# A minibinder against 5-formyltetrahydrofolate cyclo-ligase

The target was a bacterial 5-formyltetrahydrofolate cyclo-ligase, an enzyme of folate metabolism. The site comprised a strand near the end of its chain and the surrounding loops.

Target sequence: MGISEEKSSLRTRYRQERNARYIEHTFEFLVSSPEFTRATTIASYMSYGDEPDTHQLNQALITAGKTLVLPRINGDQLEWVRWTGEPEGLEKAKKILEPVGPAISDIGKIEIVIVPALRIDRSGYRLGQGGGYYDRALPQLAAWSIGLIHPDEISSEDLPREPWDFPLHAAATPDLILRFQKFN

Starting binder, 71 residues: SEEILKANVEIVKKLEDKYLNPFVEVAKKHGVDYEVYKGEKAVSIDFEGGSTAFNKFMYELVETIRELQRQ

Modelled complex:
Amino acid sequence: MGISEEKSSLRTRYRQERNARYIEHTFEFLVSSPEFTRATTIASYMSYGDEPDTHQLNQALITAGKTLVLPRINGDQLEWVRWTGEPEGLEKAKKILEPVGPAISDIGKIEIVIVPALRIDRSGYRLGQGGGYYDRALPQLAAWSIGLIHPDEISSEDLPREPWDFPLHAAATPDLILRFQKFN
Amino acid sequence: SEEILKANVEIVKKLEDKYLNPFVEVAKKHGVDYEVYKGEKAVSIDFEGGSTAFNKFMYELVETIRELQRQ
């Protein structure tokens, strides 16, 4: 079985496991962490379904005075659009809420990127939904990256990975933050 | 030579409100530095070691998370 097929098989299994054990959790505690306290511009996502929930986190970040940008699909790429917390700044595209307005021109200002994941392994590699959007976006961002997962979604074993897969700086469950390797 | 890995684990639940903190026991078992806080965060664990020791620590950390989910 190749790496792509192994990843696909794991995604199917992990989605089923998450769906069977789904419990609502929130991540607002991240706002007071050292990384988030220092940062001004933060890329988040608008969670849907049983994804790690970002709705309360996103509002808390805006209330704390952060500039929040959210992803919008443009072809096979993500573009980033500022959202000020108002429902009118979002529109539904299929099953997800996307921001309305112009894409920011300077993605180098994004200091933190919050990434959804199905699993994150002991080395910071994530298994995502399989669309490849964050795999293409992460190398273009100079941001500190943190993946959100539910409590039992850290893997003590290595996930299957390709040579070009990009590891995260951190993972968060509702109960903890795990930071991989020292930051300079 | 074996790569030295570093990790920080910050447990955000208060220890005083509920339980013995099994994450402190993981830190003690592995001989790694930890701090217990009485404020907004309960425990911070600082790991530094080779990849073999890191893998063992991560296994115990993950098993601890799994055990707490079954309670």

All structures were predicted, and every binding outcome was computed from those models rather than measured.

In the starting model, the binder's first strand paired with the target backbone from Asp175 to Gln181. Its second helix lay against target Arg122 and the loop from Pro151 to Ser156. Each variant was made from the running best and compared with it.

## The paired strand and the loop after it

Variant 1 combined Ala7Gln and Asn8Asp. Binder Ala7 had grazed target Leu178 and Arg179, while Asn8 had hydrogen-bonded to Arg179 through both backbone and side chain. In comparison to the running best, this binder showed a large loss of predicted affinity. It could not be placed reliably on the target, so contacts offered no explanation.

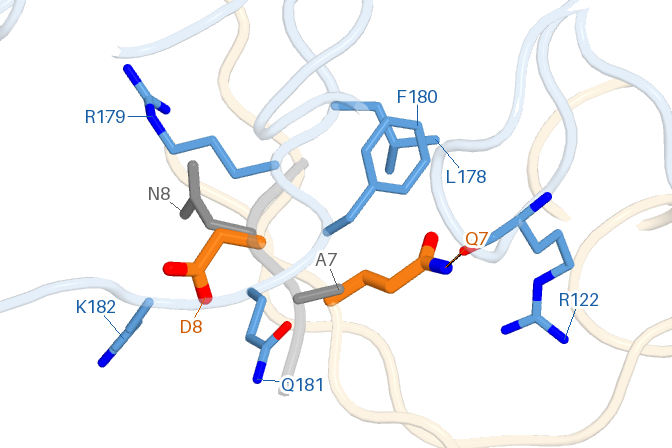
Asn8Asp and Ala7Gln, with old side chains in gray, new ones in orange, and target residues including Leu178, Arg179 and Gln181 in blue. Each close-up shows one of several predicted models, with close polar atoms joined by dashes; the description keeps to bonds found in a majority of the models.

Variant 2 paired Asn8Tyr, at the same Arg179 contact, with Asn55Tyr in the second helix, where the asparagine had only brushed target Arg122. Should the pair be adopted, the prediction ran, the target would be held far more weakly. Again no dependable pose emerged, and neither replacement could be blamed alone.

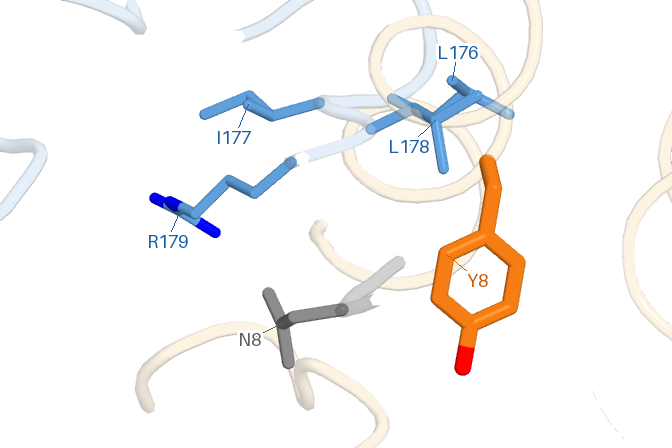
Asn8Tyr laid onto the earlier design's pose, beside target Leu176 through Arg179.

Variant 3 carried Lys13Tyr and Phe23Leu. Binder Lys13, in the loop, had formed a salt bridge with target Asp175, whereas Phe23 in the first helix had no lasting target contact. Predicted binding went up, and both replacements were kept. Neither new residue held the target steadily, but the pose shifted: binder Leu5 met target Arg122, binder Lys6 met target Phe183, and binder Val12 stopped resting against Asp175. The benefit may therefore have been indirect.

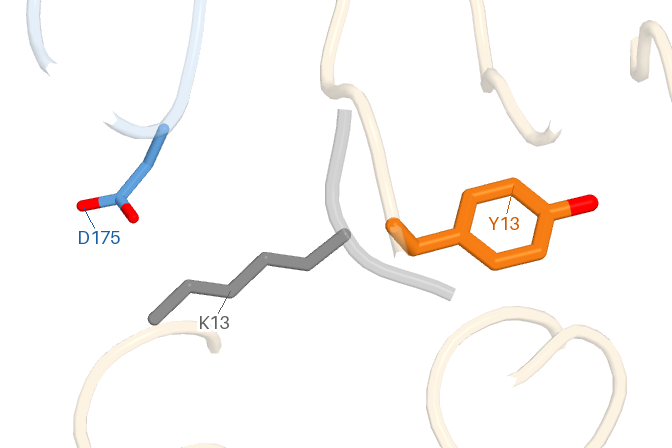
Lys13Tyr beside target Asp175.

Variant 4 joined Glu3Lys, at a position then free of steady target contact, to Asn8Leu, at the position bonded to target Arg179. Computationally, it bound very unfavorably compared with the running best. Binder Lys3 found no partner, and Lys6 left target Phe183. Leu8 kept the backbone bond and leaned on Arg179, but leucine has no polar group to supply the side-chain hydrogen bond, a likely contributor to the loss.

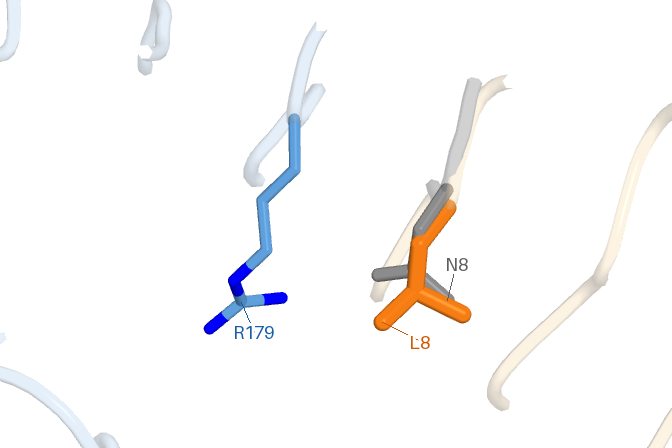
Asn8Leu beside target Arg179.

## The second helix and the binder's loops

Variant 5 introduced Asn55Glu and Val62His. In the running best, binder Asn55 lay against target Ser156 and hydrogen-bonded to its backbone, while Val62 skimmed target Asp152. Following these replacements, predicted binding was reduced. Glu55 stayed against Ser156 but traded the hydrogen bond for a salt bridge with target Arg122. His62 made only glancing contact with target Asp152 and Ile154.

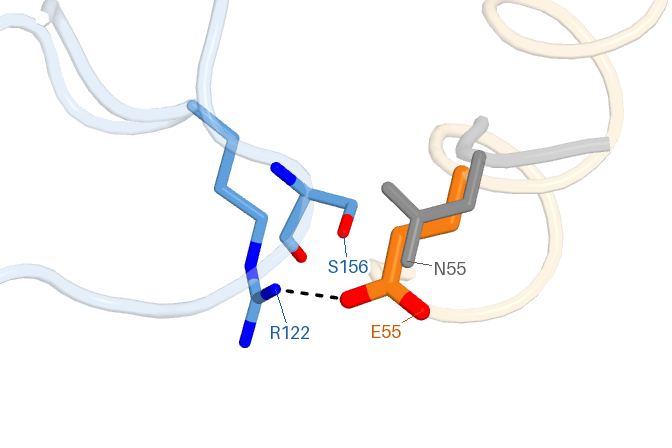
Asn55Glu with target Arg122 and Ser156.

Variant 6 made Asn55Glu alone, at that same Ser156 contact. Against the running best, it showed a loss of predicted affinity, so this replacement was costly even without His62. The bridge to target Arg122 formed again, and binder Lys6 lost target Phe183. An asparagine amide can donate a hydrogen bond and a glutamate carboxylate cannot; the bond to the Ser156 backbone was probably worth more than the new charge pair.

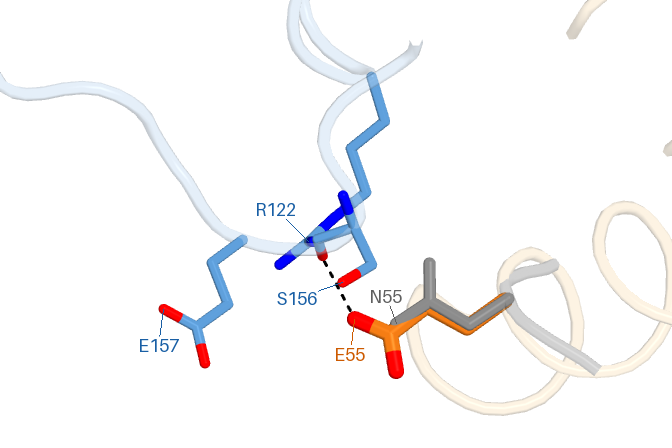
Asn55Glu with target Arg122, Ser156 and Glu157.

Variant 7 was Leu15Phe, at a loop position with no persistent target contact. With this replacement adopted, the target was expected to be held more tightly, and the variant became the running best. Phe15 had no steady partner either, and binder Lys6 lost its contact with target Phe183. The contacts did not explain the gain.

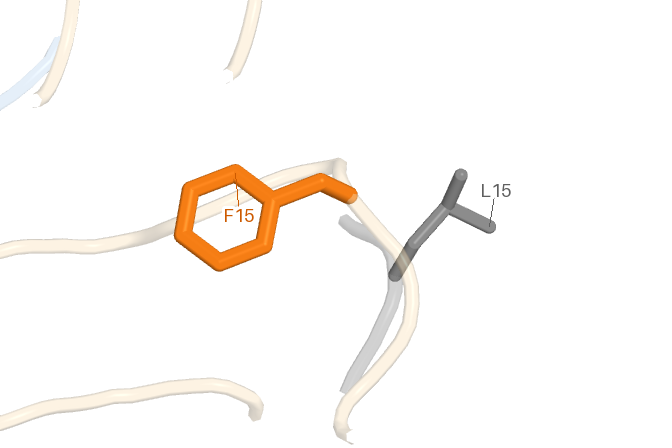
Leu15Phe, with no target residue near enough to draw.

Variant 8 placed Ser51Glu in the second helix, where the serine had rested on target Arg122. Predicted binding stayed about level, and the replacement was not kept. Glu51 added a salt bridge to Arg122 but also sat near target Asp158, so attraction and repulsion may have cancelled.

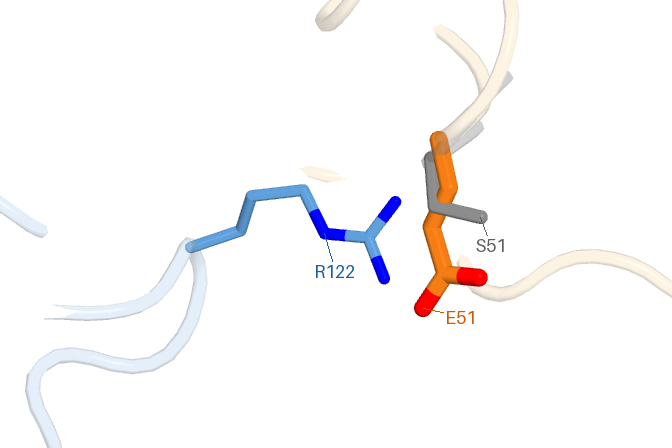
Ser51Glu beside target Arg122.

Variant 9 combined Glu3Pro with the reversion Leu23Phe. By then binder Glu3 formed a salt bridge with target Lys182, while Leu23 had no regular target contact. Computationally, this binder bound unfavorably compared with the running best. Neither new residue engaged the target. Losing the bridge was a plausible cause, though an effect of Phe23 within the binder could not be excluded.

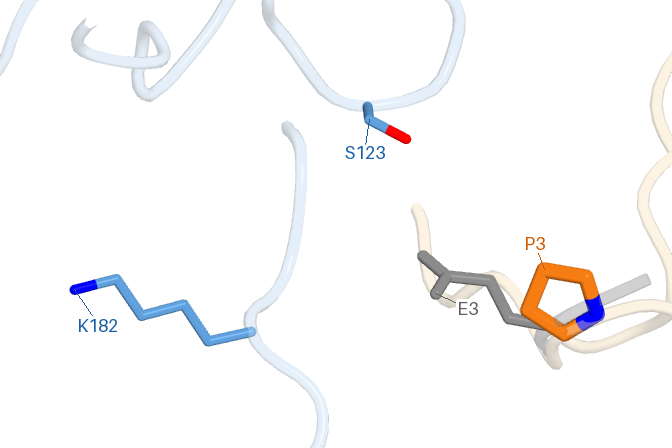
Glu3Pro with target Ser123 and Lys182.

Variant 10 applied Asn55Glu to the binder that now carried Phe15, in which Asn55 still bonded to the backbone of target Ser156. Following the replacement, modelled binding was reduced. Glu55 touched Ser156 without the hydrogen bond, and this time made no salt bridge. That missing bond was common to all three Glu55 variants, making it the likeliest reason.

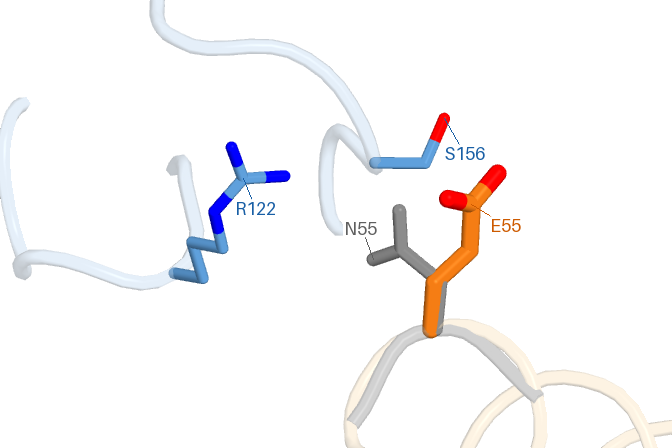
Asn55Glu near target Arg122 and Ser156.

## Side chains along the paired strand

Variant 11 made Asn8Asp alone, replacing the amide that bonded to target Arg179. In comparison to the running best, it showed a loss of predicted affinity. Asp8 lost both bonds to Arg179 and paired with the backbone of target Gln181 instead. In the shifted pose, binder Phe15 and Tyr19 reached target Asp175, while binder Leu5, Ser51 and Phe54 left target Arg122. An opposite charge was apparently no substitute for the amide beside Arg179.

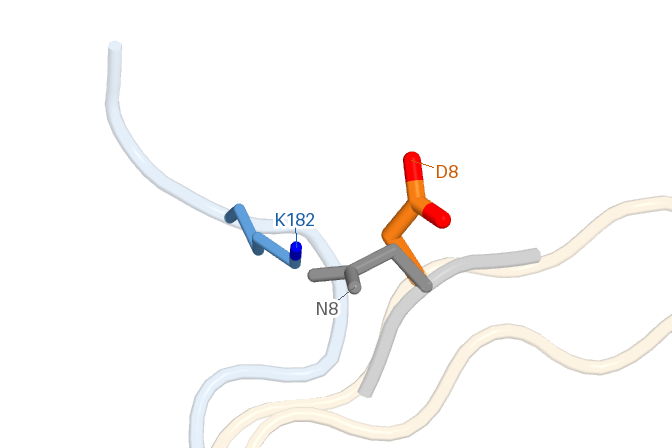
Asn8Asp near target Lys182, with the old binder laid onto the new pose.

Variant 12 was Glu10Gln. Binder Glu10 had paired with the backbone of target Ile177 and formed a salt bridge with Arg179. Were it adopted, the target would be held about equally tightly in the model, so Glu10 stayed. Gln10 kept the Ile177 contacts and hydrogen-bonded to Arg179, while binder Lys14 gained a bridge to target Asp175. A neutral polar partner seemed sufficient here.

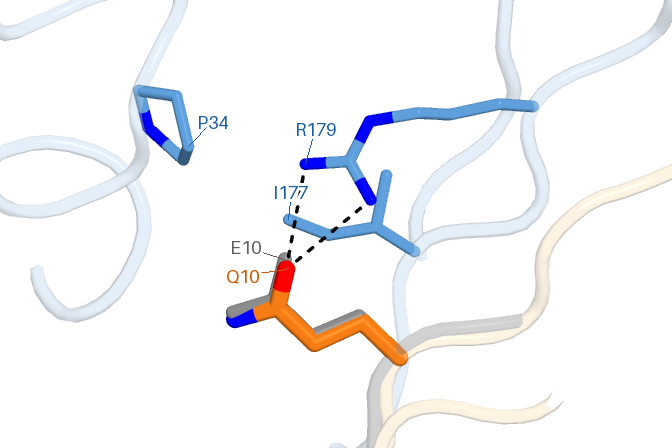
Glu10Gln with target Pro34, Ile177 and Arg179.

Variant 13 carried Glu3Asp and Asn8Arg, altering the partners of target Lys182 and Arg179 respectively. Predicted binding went down sharply. The shorter Asp3 lost the salt bridge, and Arg8 retained only the backbone bond. Both losses may have mattered, as may placing one arginine opposite another.

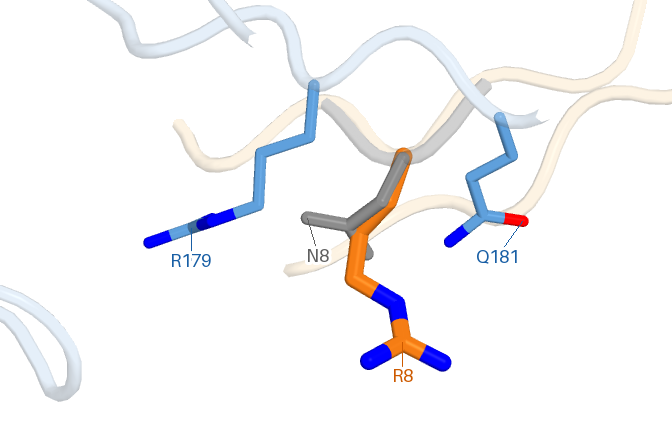
Asn8Arg with target Arg179 and Gln181.

Variant 14 was Ala7Tyr, where the alanine had lightly touched target Leu178, Arg179 and Gln181. Computationally, it bound comparably to the running best and was not carried forward. Tyr7 lay against target Arg122, Leu178 and Phe180 and hydrogen-bonded to the Arg122 backbone. Binder Leu5 lost its own contact with Arg122, perhaps offsetting these additions.

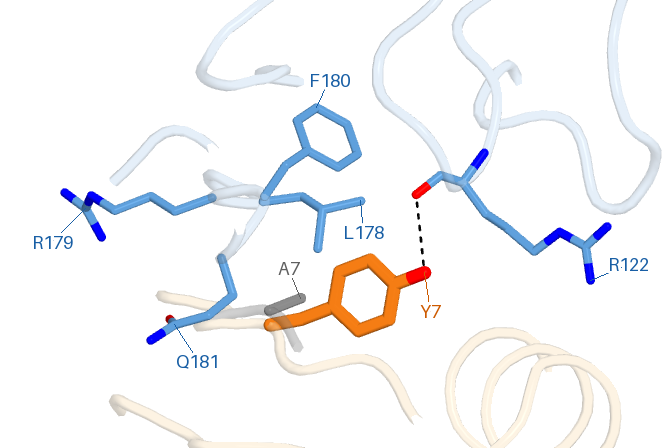
Ala7Tyr among target Arg122 and Leu178 through Gln181.

Variant 15 combined Ala7His, at that lightly engaged position, with Asn8Ile, opposite target Arg179. Following these replacements, predicted binding was greatly reduced. The pose moved, and binder His7 and Gly49 bonded to target Arg122, but Ile8 lost both bonds to Arg179. Binder Val9 and Glu10 also lost their packing against target Leu176 and Ile177. Loosened strand pairing was the probable cause, though neither replacement was tested alone.

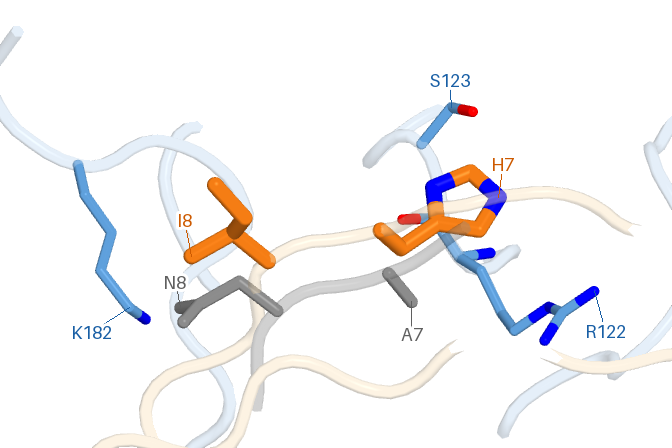
Asn8Ile and Ala7His near target Arg122, Ser123 and Lys182, with the old binder laid onto the new pose.

Variant 16 made Ala7Leu, enlarging the side chain that had skimmed target Leu178. Relative to the running best, it showed essentially no change in predicted affinity, and Ala7 remained. Leu7 settled against target Leu178 and Phe180, and binder Val9 moved from target Leu176 to Leu178. Target Arg122 gained a bond from binder Asn55 but lost contact with Ser51. As with tyrosine, extra bulk seemed to redistribute contacts without net benefit.

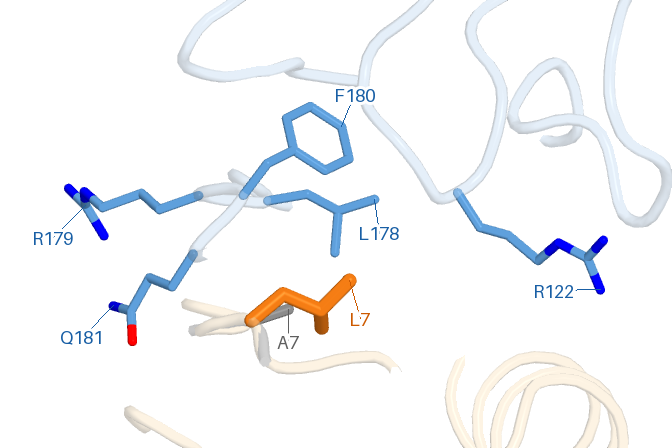
Ala7Leu among target Arg122 and Leu178 through Gln181.

Variant 17 paired Ser1Met with Lys6Tyr. Binder Ser1 had no steady partner, and Lys6 had lain against target Gln181 and paired with its backbone. With the pair adopted, the target was predicted to be held more tightly, and both were kept. Met1 stayed free, while Tyr6 paired with the backbone of target Lys182 and rested on Asn184. The pose shifted, bringing binder Asn8 against target Arg179 and binder Val12 and Phe15 against Asp175, as Leu5, Ser51 and Phe54 left target Arg122. The strand may have seated better, but the two replacements were not separated.

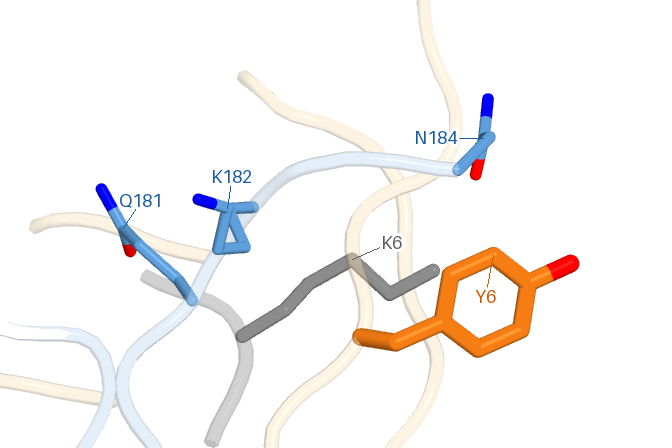
Lys6Tyr with target Gln181, Lys182 and Asn184.

## The whole interface

Variant 17 was the overall best, carrying Ser1Met, Lys6Tyr, Lys13Tyr, Leu15Phe and Phe23Leu. Its predicted binding was far better than that of the start, and its interface was modelled with confidence.

Final binder: MEEILYANVEIVYKFEDKYLNPLVEVAKKHGVDYEVYKGEKAVSIDFEGGSTAFNKFMYELVETIRELQRQ

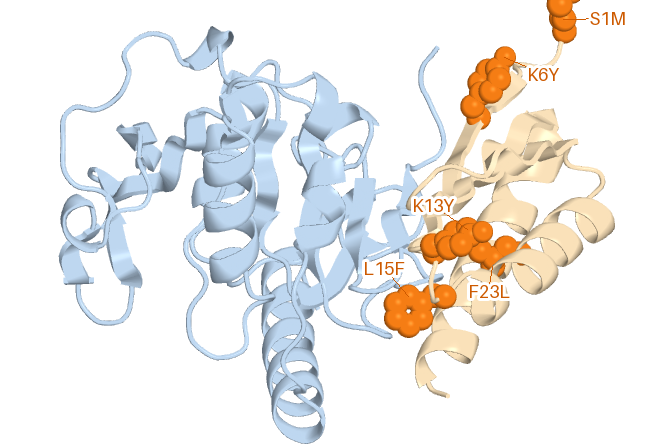
The final complex, with the target in pale blue, the binder in pale orange, and side chains that differ from the start as orange spheres.

The predictions favored a binder strand paired through positions 6, 8, 10 and 12 with target Lys182, Arg179, Ile177 and Asp175. Asparagine at 8 was the clearest preference, since every variant replacing it fared worse, although only aspartate was tested alone. Position 10 accepted glutamate or glutamine as a polar partner for Arg179, and position 7 tolerated bulk without gaining from it. Phenylalanine was favored at 15, as were tyrosines at 6 and 13 within their paired replacements.

In the final second helix, binder Tyr59, Val62 and Ile65 supplied hydrophobic contact around target Ser156, Ile154 and Leu176, while Arg66 and Arg70 formed salt bridges with target Asp152; none was tested singly. The predictions argued against glutamate at binder position 55 and, more broadly, against giving up an asparagine's hydrogen bond at 8 or 55 for added charge or bulk.